# Side-chain recognition between a minibinder and a NIPSNAP domain protein

The target, a NIPSNAP domain-containing protein from Sphingomonadaceae: MLTELRRYAIEPGHMDAMHVRMHEMLFPMFREHGIPAPRAIWENRDESSTLTWMIDWPSFERRLAAWTSFAPLFAAARRAEGTPEIVTRTTLTMIAPWPGHVPGFTSDGGCEALWLVQPRIGFGAAFMALCEAEIFPRFRDAGASAVSASNLLFGPLPMATVFLSWPDAAARVAGYDAIRQAAMPAALAEALLGDGARFGDRGNWEGLDRATYLPRAQAE

The starting binder, 68 residues long: GVDIEKVKKYLLENGIDVSLEEIELKKGEFDDDEVKKYYGSDDELAKYIAFFIIQQNEDLEDKWLERQ

The predicted pose of the binder on its target:
């Protein structure tokens, strides 16, 4: 199973319109063109104005065929609609889970966070070991209900995506505060590139809220 | 790991003529051992990387669409 992580930058003030496009245009067309139903849609309205979502593909071949079938028809539908484009940037990648992890969020909860982090070249294994031994236990002690990590398959390597779930928004705020106040392990500062070592800093972490009118995640 | 000459070949087939240097930048780095789990041949991998590059850039996707 190949997991695609997609992140859309949305023109500020247009997130509701983007959700309407996803629900009323894209998801019906996805079903018609063999694009698997996304597990869920997450948003951040406040600082990043982003839409985050994931597709689980059976193969690269199936992904190419589905997008090739879909893209011309979607372009035609957009031209017929005639509205200004509100997606200002698309970032997409494929992810592979760390040993014993699953790709992406592990709960059906609506209060998540994403930590995008780039270890220094040569420190990927050391970073993974530090996370399992010290960092992820600290996240759980701070109240995270689930933690899962994946590496990018493409892009600036090495890079990890760490998915956290929280019981609710208050727990997420309290958890971030607790993590930020904790002393940073010296090994973490050595393993990370640049400001990626700033633990709990808002610039390195993105809160994600699940959209409630979207289809539930589907198996396979 | 990935054969960027083949990536360029597949981009050219879709009307996209960019330098090997630009392909390397847009491709980013690539985990050969992990990705080998998800494709059938090295030629297919180059095709899928070319498509990945196309989808990241609106101008490239427009050129690709003209050929579909």
């Amino acid at each position: 199973m190949l997991t695609e992580l997609r992140r859309y930058a949305i023109e500020p003030g247009h997130m509701d319109a983007m959700h309407v496009r996803m629900h009323e245009m894209l998801f019906p067309m996805f079903r018609e063109h063999g694009i698997p139903a996304p597990r869920a849609i997450w948003e951040n309205r406040d600082e990043s104005s982003t839409l985050t979502w994931m597709i689980d593909w059976p193969s690269f071949e199936r992904r190419l065929a589905a997008w090739t079938s879909f893209a011309p028809l979607f372009a035609a539908a957009r031209r017929a609609e005639g509205t200004p484009e509100i997606v200002t940037r698309t970032t997409l990648t494929m992810i592979a889970p760390w040993p014993g992890h699953v790709p992406g969020f592990t709960s059906d909860g609506g209060c998540e966070a994403l930590w995008l982090v780039q270890p220094r070249i040569g420190f990927g294994a050391a970073f993974m070991a530090l996370c399992e031994a010290e960092i992820f236990p600290r996240f759980r002690d701070a109240g995270a209900s689930a933690v899962s990590a994946s590496n990018l398959l493409f892009g600036p390597l090495p890079m990890a995506t760490v998915f956290l779930s929280w019981p609710d928004a208050a727990a997420r705020v309290a958890g971030y505060d607790a993590i930020r106040q904790a002393a940073m392990p010296a090994a973490l500062a050595e393993a990370l590139l640049g400001d990626g070592a700033r633990f709990g800093d808002r610039g390195n972490w993105e809160g994600l809220d699940r959209a409630t009118y979207l289809p539930r995640a589907q198996a396979e | 790991g990935v054969d960027i000459e083949k990536v360029k070949k597949y981009l050219l087939e879709n009307g996209i003529d960019v330098s090997l240097e630009e392909i390397e930048l847009k491709k980013g780095e690539f985990d050969d051992d992990e990705v080998k789990k998800y494709y059938g041949s090295d030629d297919e991998l180059a095709k899928y990387i070319a498509f990945f590059i196309i989808q990241q850039n609106e101008d490239l996707e427009d050129k690709w669409l003209e050929r579909q």

The site combines a helical face of the target, bearing Phe60, Leu64, Trp67 and Ala71, with a strand around Leu92 and a loop containing Leu153, Phe154 and Gly155. It offers mostly nonpolar side chains, along with backbone groups available for hydrogen bonding. The binder meets it with a loop at positions 29–31 and three helices, the central one carrying Tyr48, Phe51, Phe52 and Gln56.

All structures here are predicted, and every effect on binding is a computed judgment of the modelled interface, not a measurement. Each round is compared with the incumbent, the best design so far.

## Round 1: F51I and E61W

The calculation strongly disfavors F51I with E61W. In the starting binder, Phe51 rests against target Leu64 and Trp67, while binder Glu61 has no consistent partner. The variant cannot be placed reliably on the target. Losing the aromatic ring is a plausible cause, but the two substitutions are not separated.

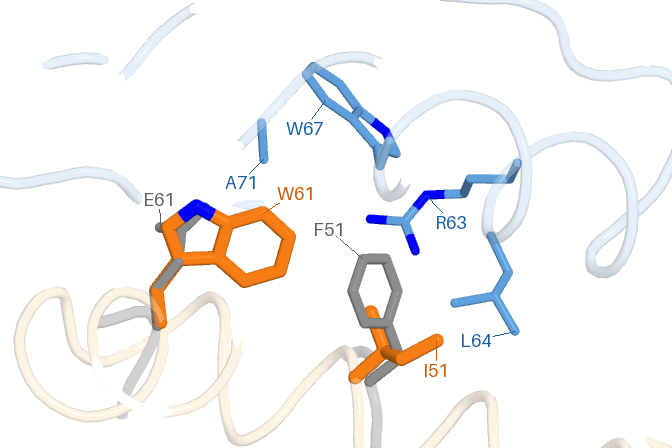
F51I and E61W laid onto the earlier pose, with old side chains in gray, new ones in orange, and target Arg63, Leu64, Trp67 and Ala71 in blue. Dashes in these pictures mark polar contacts in a single prediction; the discussion ignores those that don't recur across predictions.

## Round 2: E29D

The calculation is essentially indifferent to E29D. In the binder's loop, Glu29 makes a backbone hydrogen bond to target Gly155; the shorter Asp29 instead touches target Leu157, and binder Tyr39 gains contact with target Phe60. With the charge conserved, this appears an even exchange, and the incumbent stays.

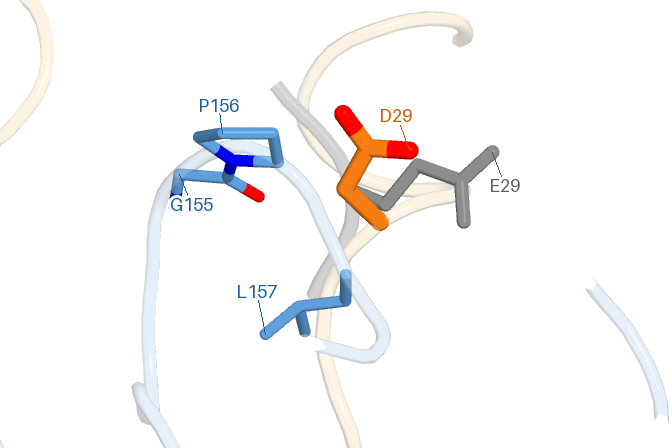
E29D beside target Gly155, Pro156 and Leu157.

## Round 3: E29Y and Y38L

Together, E29Y and Y38L are heavily disfavored. The first puts a bulky ring at the loop position bonded to target Gly155. The second removes a ring that lies against target Leu2, Phe60 and Leu153. No dependable binding geometry emerges, and either change could be responsible.

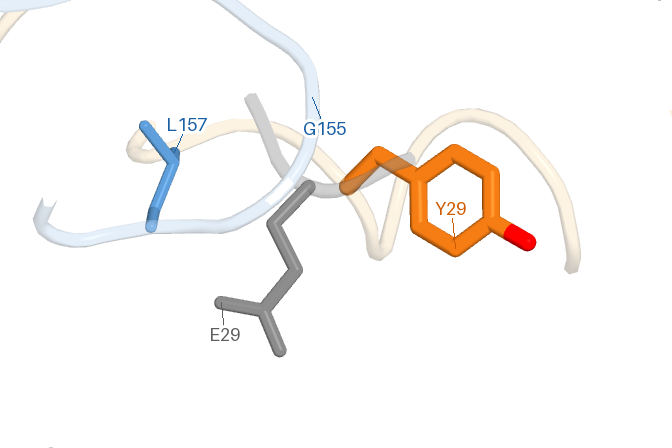
E29Y near target Gly155 and Leu157.

## Round 4: W64Y

W64Y is disfavored by a wide margin. Trp64, in the binder's last helix, covers target Thr68 and Ala71, and with tyrosine the binder's placement becomes uncertain. The broad indole probably covers these small side chains in a way that a smaller phenol cannot.

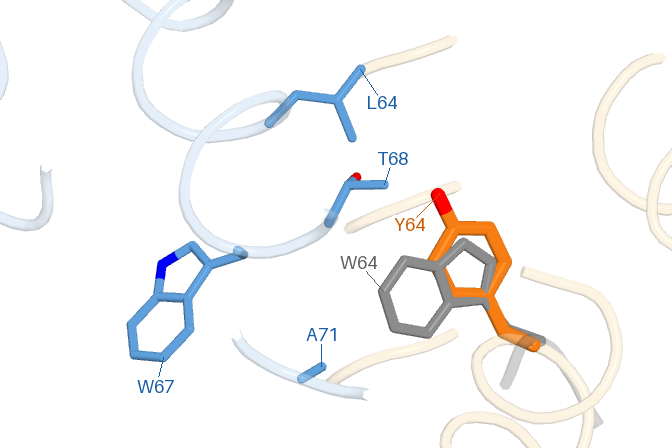
W64Y laid onto the earlier pose, with target Leu64, Trp67, Thr68 and Ala71.

## Round 5: K27L and Q56N

The pair K27L and Q56N is favored and becomes the incumbent. Binder Lys27 only grazes target Phe154 and Gly155, and Leu27 finds no stable contact. Asn56, one methylene shorter than glutamine, still lies against target Leu92 and hydrogen-bonds to its backbone. The contacts explain neither the gain nor which substitution supplies it.

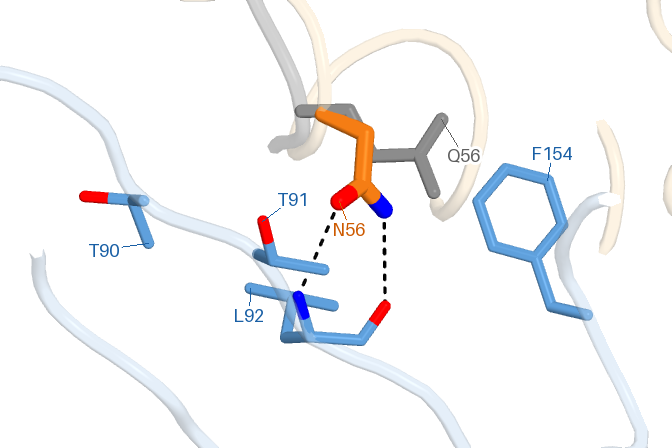
Q56N with target Thr90, Thr91, Leu92 and Phe154.

## Round 6: F51R and L65K

Combining F51R with L65K is strongly disfavored. Binder Phe51 meets target Leu64 and Trp67, and binder Leu65 meets target Ala71 and Pro72. The variant has no convincing docked arrangement, plausibly because burying positive charges on these nonpolar patches carries an uncompensated desolvation cost.

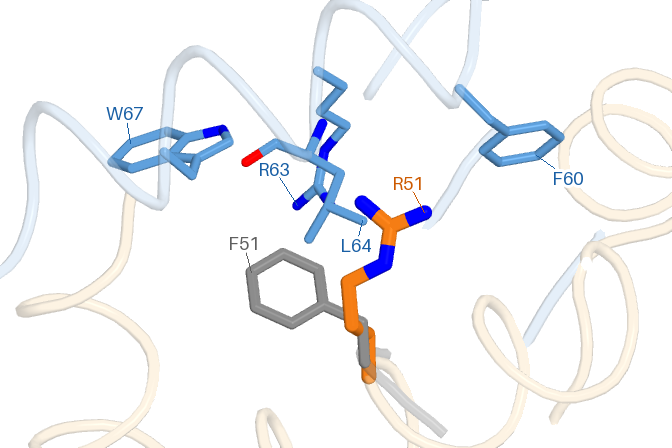
F51R laid onto the earlier pose, with target Phe60, Arg63, Leu64 and Trp67.

## Round 7: N56D

The calculation disfavors N56D. Aspartate retains a hydrogen bond to the backbone of target Leu92 but loses asparagine's packing there, although binder Gln55 gains contact with target Trp67. Since the two side chains are similar in size, the result suggests that a neutral amide suits this strand better than a carboxylate.

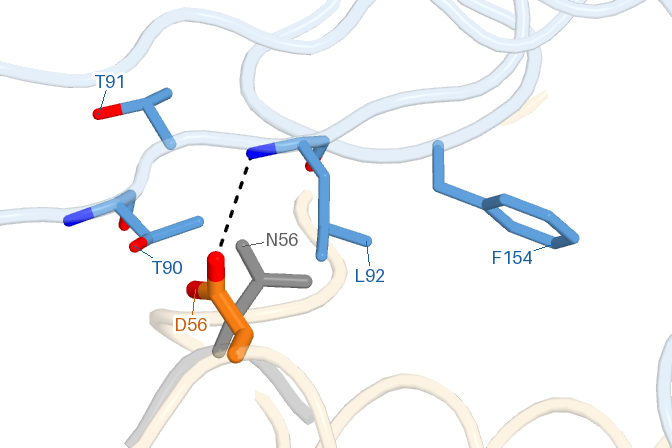
N56D facing target Thr90, Thr91, Leu92 and Phe154.

## Round 8: Y38F and F51V

Y38F with F51V is sharply disfavored. Binder Tyr38, beside target Leu2 and Phe60, loses only its hydroxyl, whereas position 51 loses the ring that meets target Leu64 and Trp67. The modelled complex is unreliable. Valine's short reach and low helix propensity make it a suspect, though its effect is not isolated.

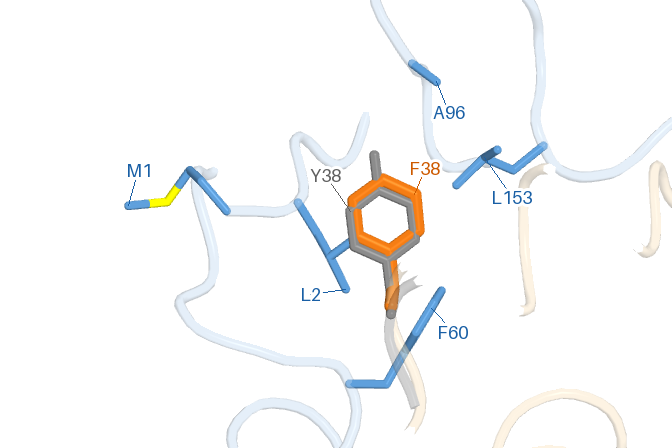
Y38F among target Met1, Leu2, Phe60, Ala96 and Leu153.

## Round 9: E29D and Y48F

E29D with Y48F is strongly favored, and both pass into the incumbent. Binder Tyr48 contacts target Phe60, Glu61 and Leu64; Phe48 keeps Phe60 and reaches target Arg63, Met94 and Phe154. Without its hydroxyl, the ring apparently settles into a largely nonpolar recess where helix, strand and loop converge.

Binder Asp29 makes a backbone hydrogen bond to target Gly155 and touches Leu157. Because E29D alone was neutral in an earlier background, Y48F is the likelier source of the gain.

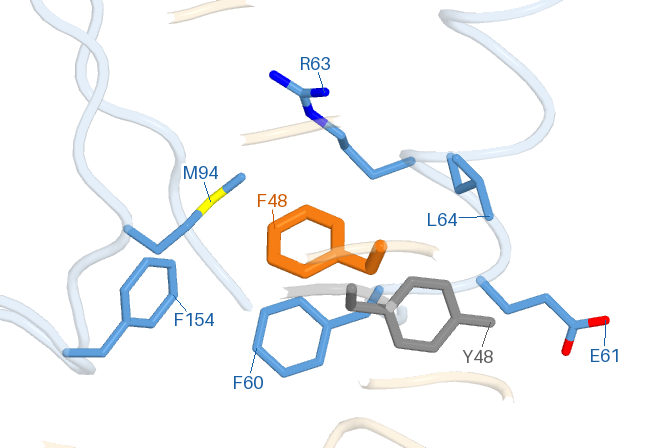
Y48F among target Phe60, Glu61, Arg63, Leu64, Met94 and Phe154.

## Round 10: N56F

N56F is heavily disfavored by the calculation. Phenylalanine still touches target Leu92 but cannot replace the amide's hydrogen bond to its backbone. Backbone bonds from binder Leu27 to target Gly155 and from binder Tyr38 to target Phe60 also disappear, suggesting a disturbance well beyond the substituted position.

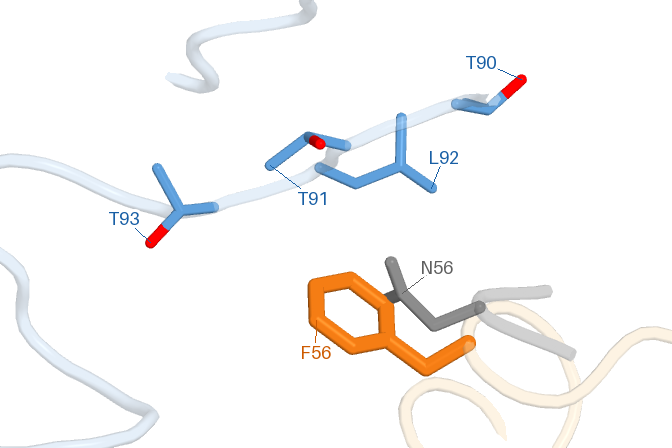
N56F alongside target Thr90, Thr91, Leu92 and Thr93.

## Round 11: D31N

The calculation favors D31N, which is carried forward. Both side chains sit against target Leu153, and the backbone hydrogen bond to that residue persists. Elsewhere a little packing is lost, so the contacts do not account for the improvement. A neutral amide may simply be easier to accommodate beside leucine than a charge.

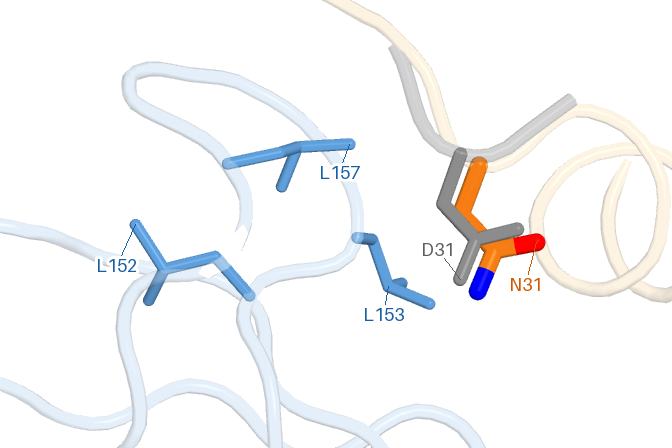
D31N next to target Leu152, Leu153 and Leu157.

## Round 12: F48Y

The reversion F48Y is strongly disfavored. The ring leaves target Arg63, Met94 and Phe154 and returns to Glu61 and Leu64, while backbone bonds along the binder's loop rearrange. With Asp29 retained, this round isolates position 48 and supports the inference that the recess does not readily accept a hydroxyl.

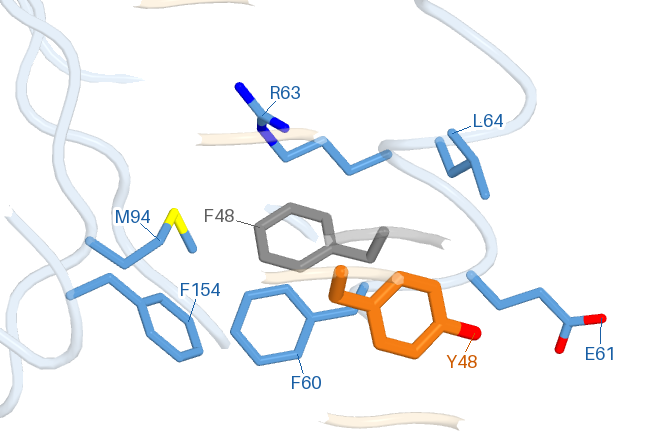
F48Y with target Phe60, Glu61, Arg63, Leu64, Met94 and Phe154.

## Round 13: F30M and N56Y

F30M and N56Y are jointly disfavored. Binder Met30 preserves the contact with target Phe154, but Tyr56 abandons target Leu92, hydrogen bond included, for Pro156. Losing that attachment to the strand is a reasonable explanation, although a cost from methionine cannot be excluded.

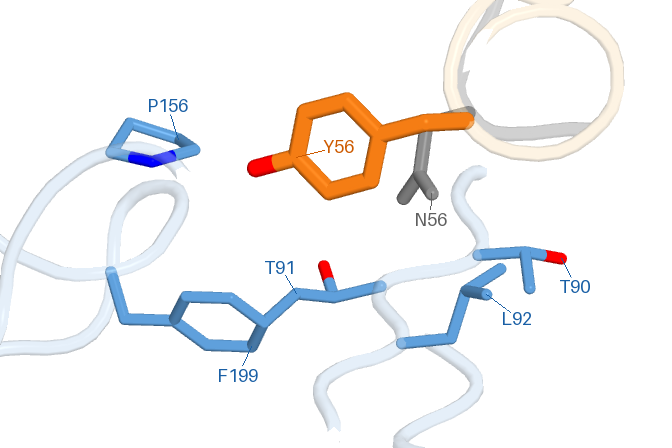
N56Y with target Thr90, Thr91, Leu92, Pro156 and Phe199.

## Round 14: F51W

F51W is disfavored relative to the incumbent. Tryptophan keeps phenylalanine's contacts with target Leu64, Trp67 and Thr68 and adds Ala71. The contacts alone do not explain the decline; the larger ring may touch more surface while fitting it less well.

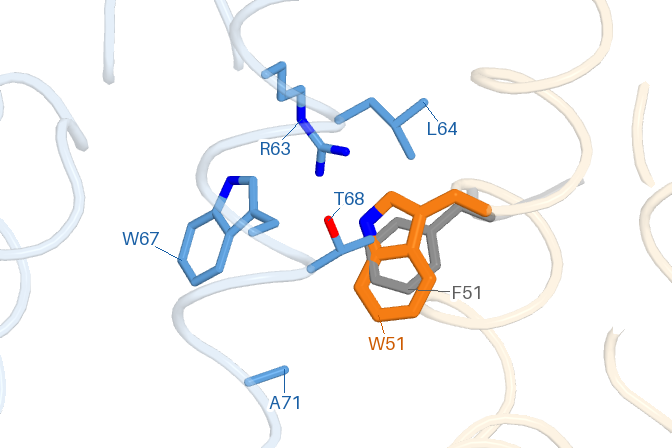
F51W against target Arg63, Leu64, Trp67, Thr68 and Ala71.

## Round 15: E58L

The calculation sharply disfavors E58L. Glu58, in the binder's last helix, only brushes target Thr88, whereas leucine settles against it. Nothing in the added packing explains the penalty. This peripheral position may be better served by a charged, well-hydrated side chain.

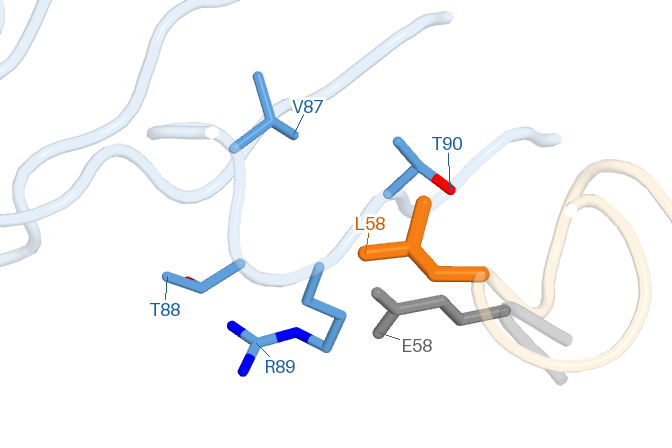
E58L near target Val87, Thr88, Arg89 and Thr90.

## Round 16: F48W

F48W is disfavored by a large margin. Like tyrosine, tryptophan contacts target Phe60, Glu61 and Leu64 and misses Met94 and Phe154. The binder shifts, and its Leu27 and Asp29 lose their backbone bonds to target Gly155. The indole is presumably too large for the recess.

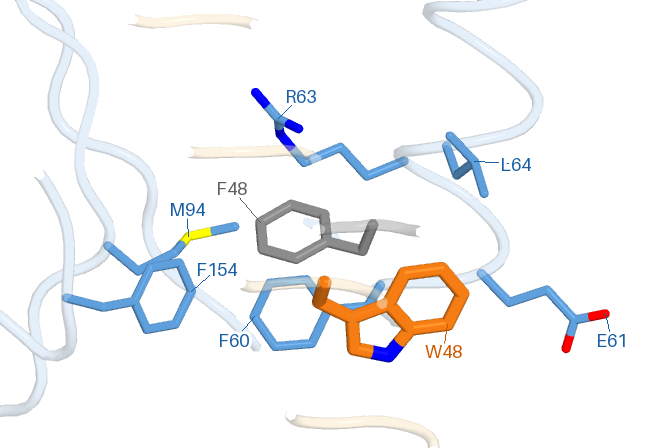
F48W among target Phe60, Glu61, Arg63, Leu64, Met94 and Phe154.

## The resulting design

The best design is the incumbent from round 11, carrying K27L, E29D, D31N, Y48F and Q56N. The calculation strongly favors it over the starting binder, and its interface is predicted with confidence.

Its sequence: GVDIEKVKKYLLENGIDVSLEEIELKLGDFNDDEVKKYYGSDDELAKFIAFFIIQNNEDLEDKWLERQ

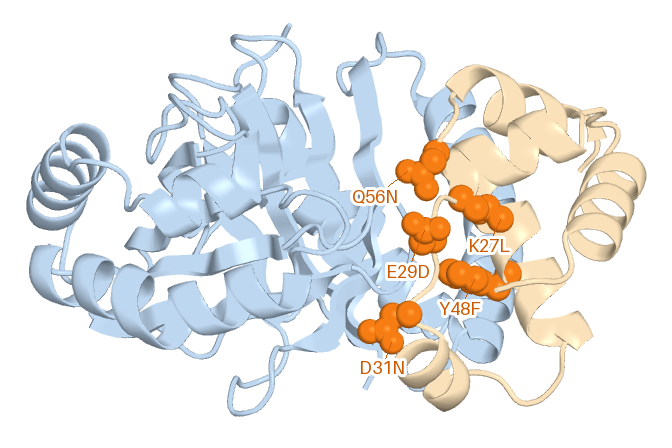
The final complex, with the target in pale blue, the binder in pale orange and side chains that differ from the start as orange spheres.

## What the target asks of a binder

The predictions favor aromatic residues of particular sizes. Binder position 48 prefers phenylalanine, which reaches target Met94 and Phe154 where tyrosine and tryptophan do not. Against the target's helix, they favor phenylalanine at binder position 51 and tryptophan at 64. Binder Phe30, Tyr38 and Leu65 extend the packing, though they are varied only in paired substitutions; Phe52 also contributes contacts but is untested.

Around this core, neutral amides are favored: binder Asn56 bonds to the backbone of target Leu92, and binder Asn31 sits beside target Leu153, in a loop that pairs with the target's backbone. The predictions argue against aspartate or aromatic rings at binder position 56 and leucine at 58. With less certainty, they also discourage smaller or charged residues at 51. Added hydrophobic bulk does not in itself improve predicted binding, even when it adds contacts.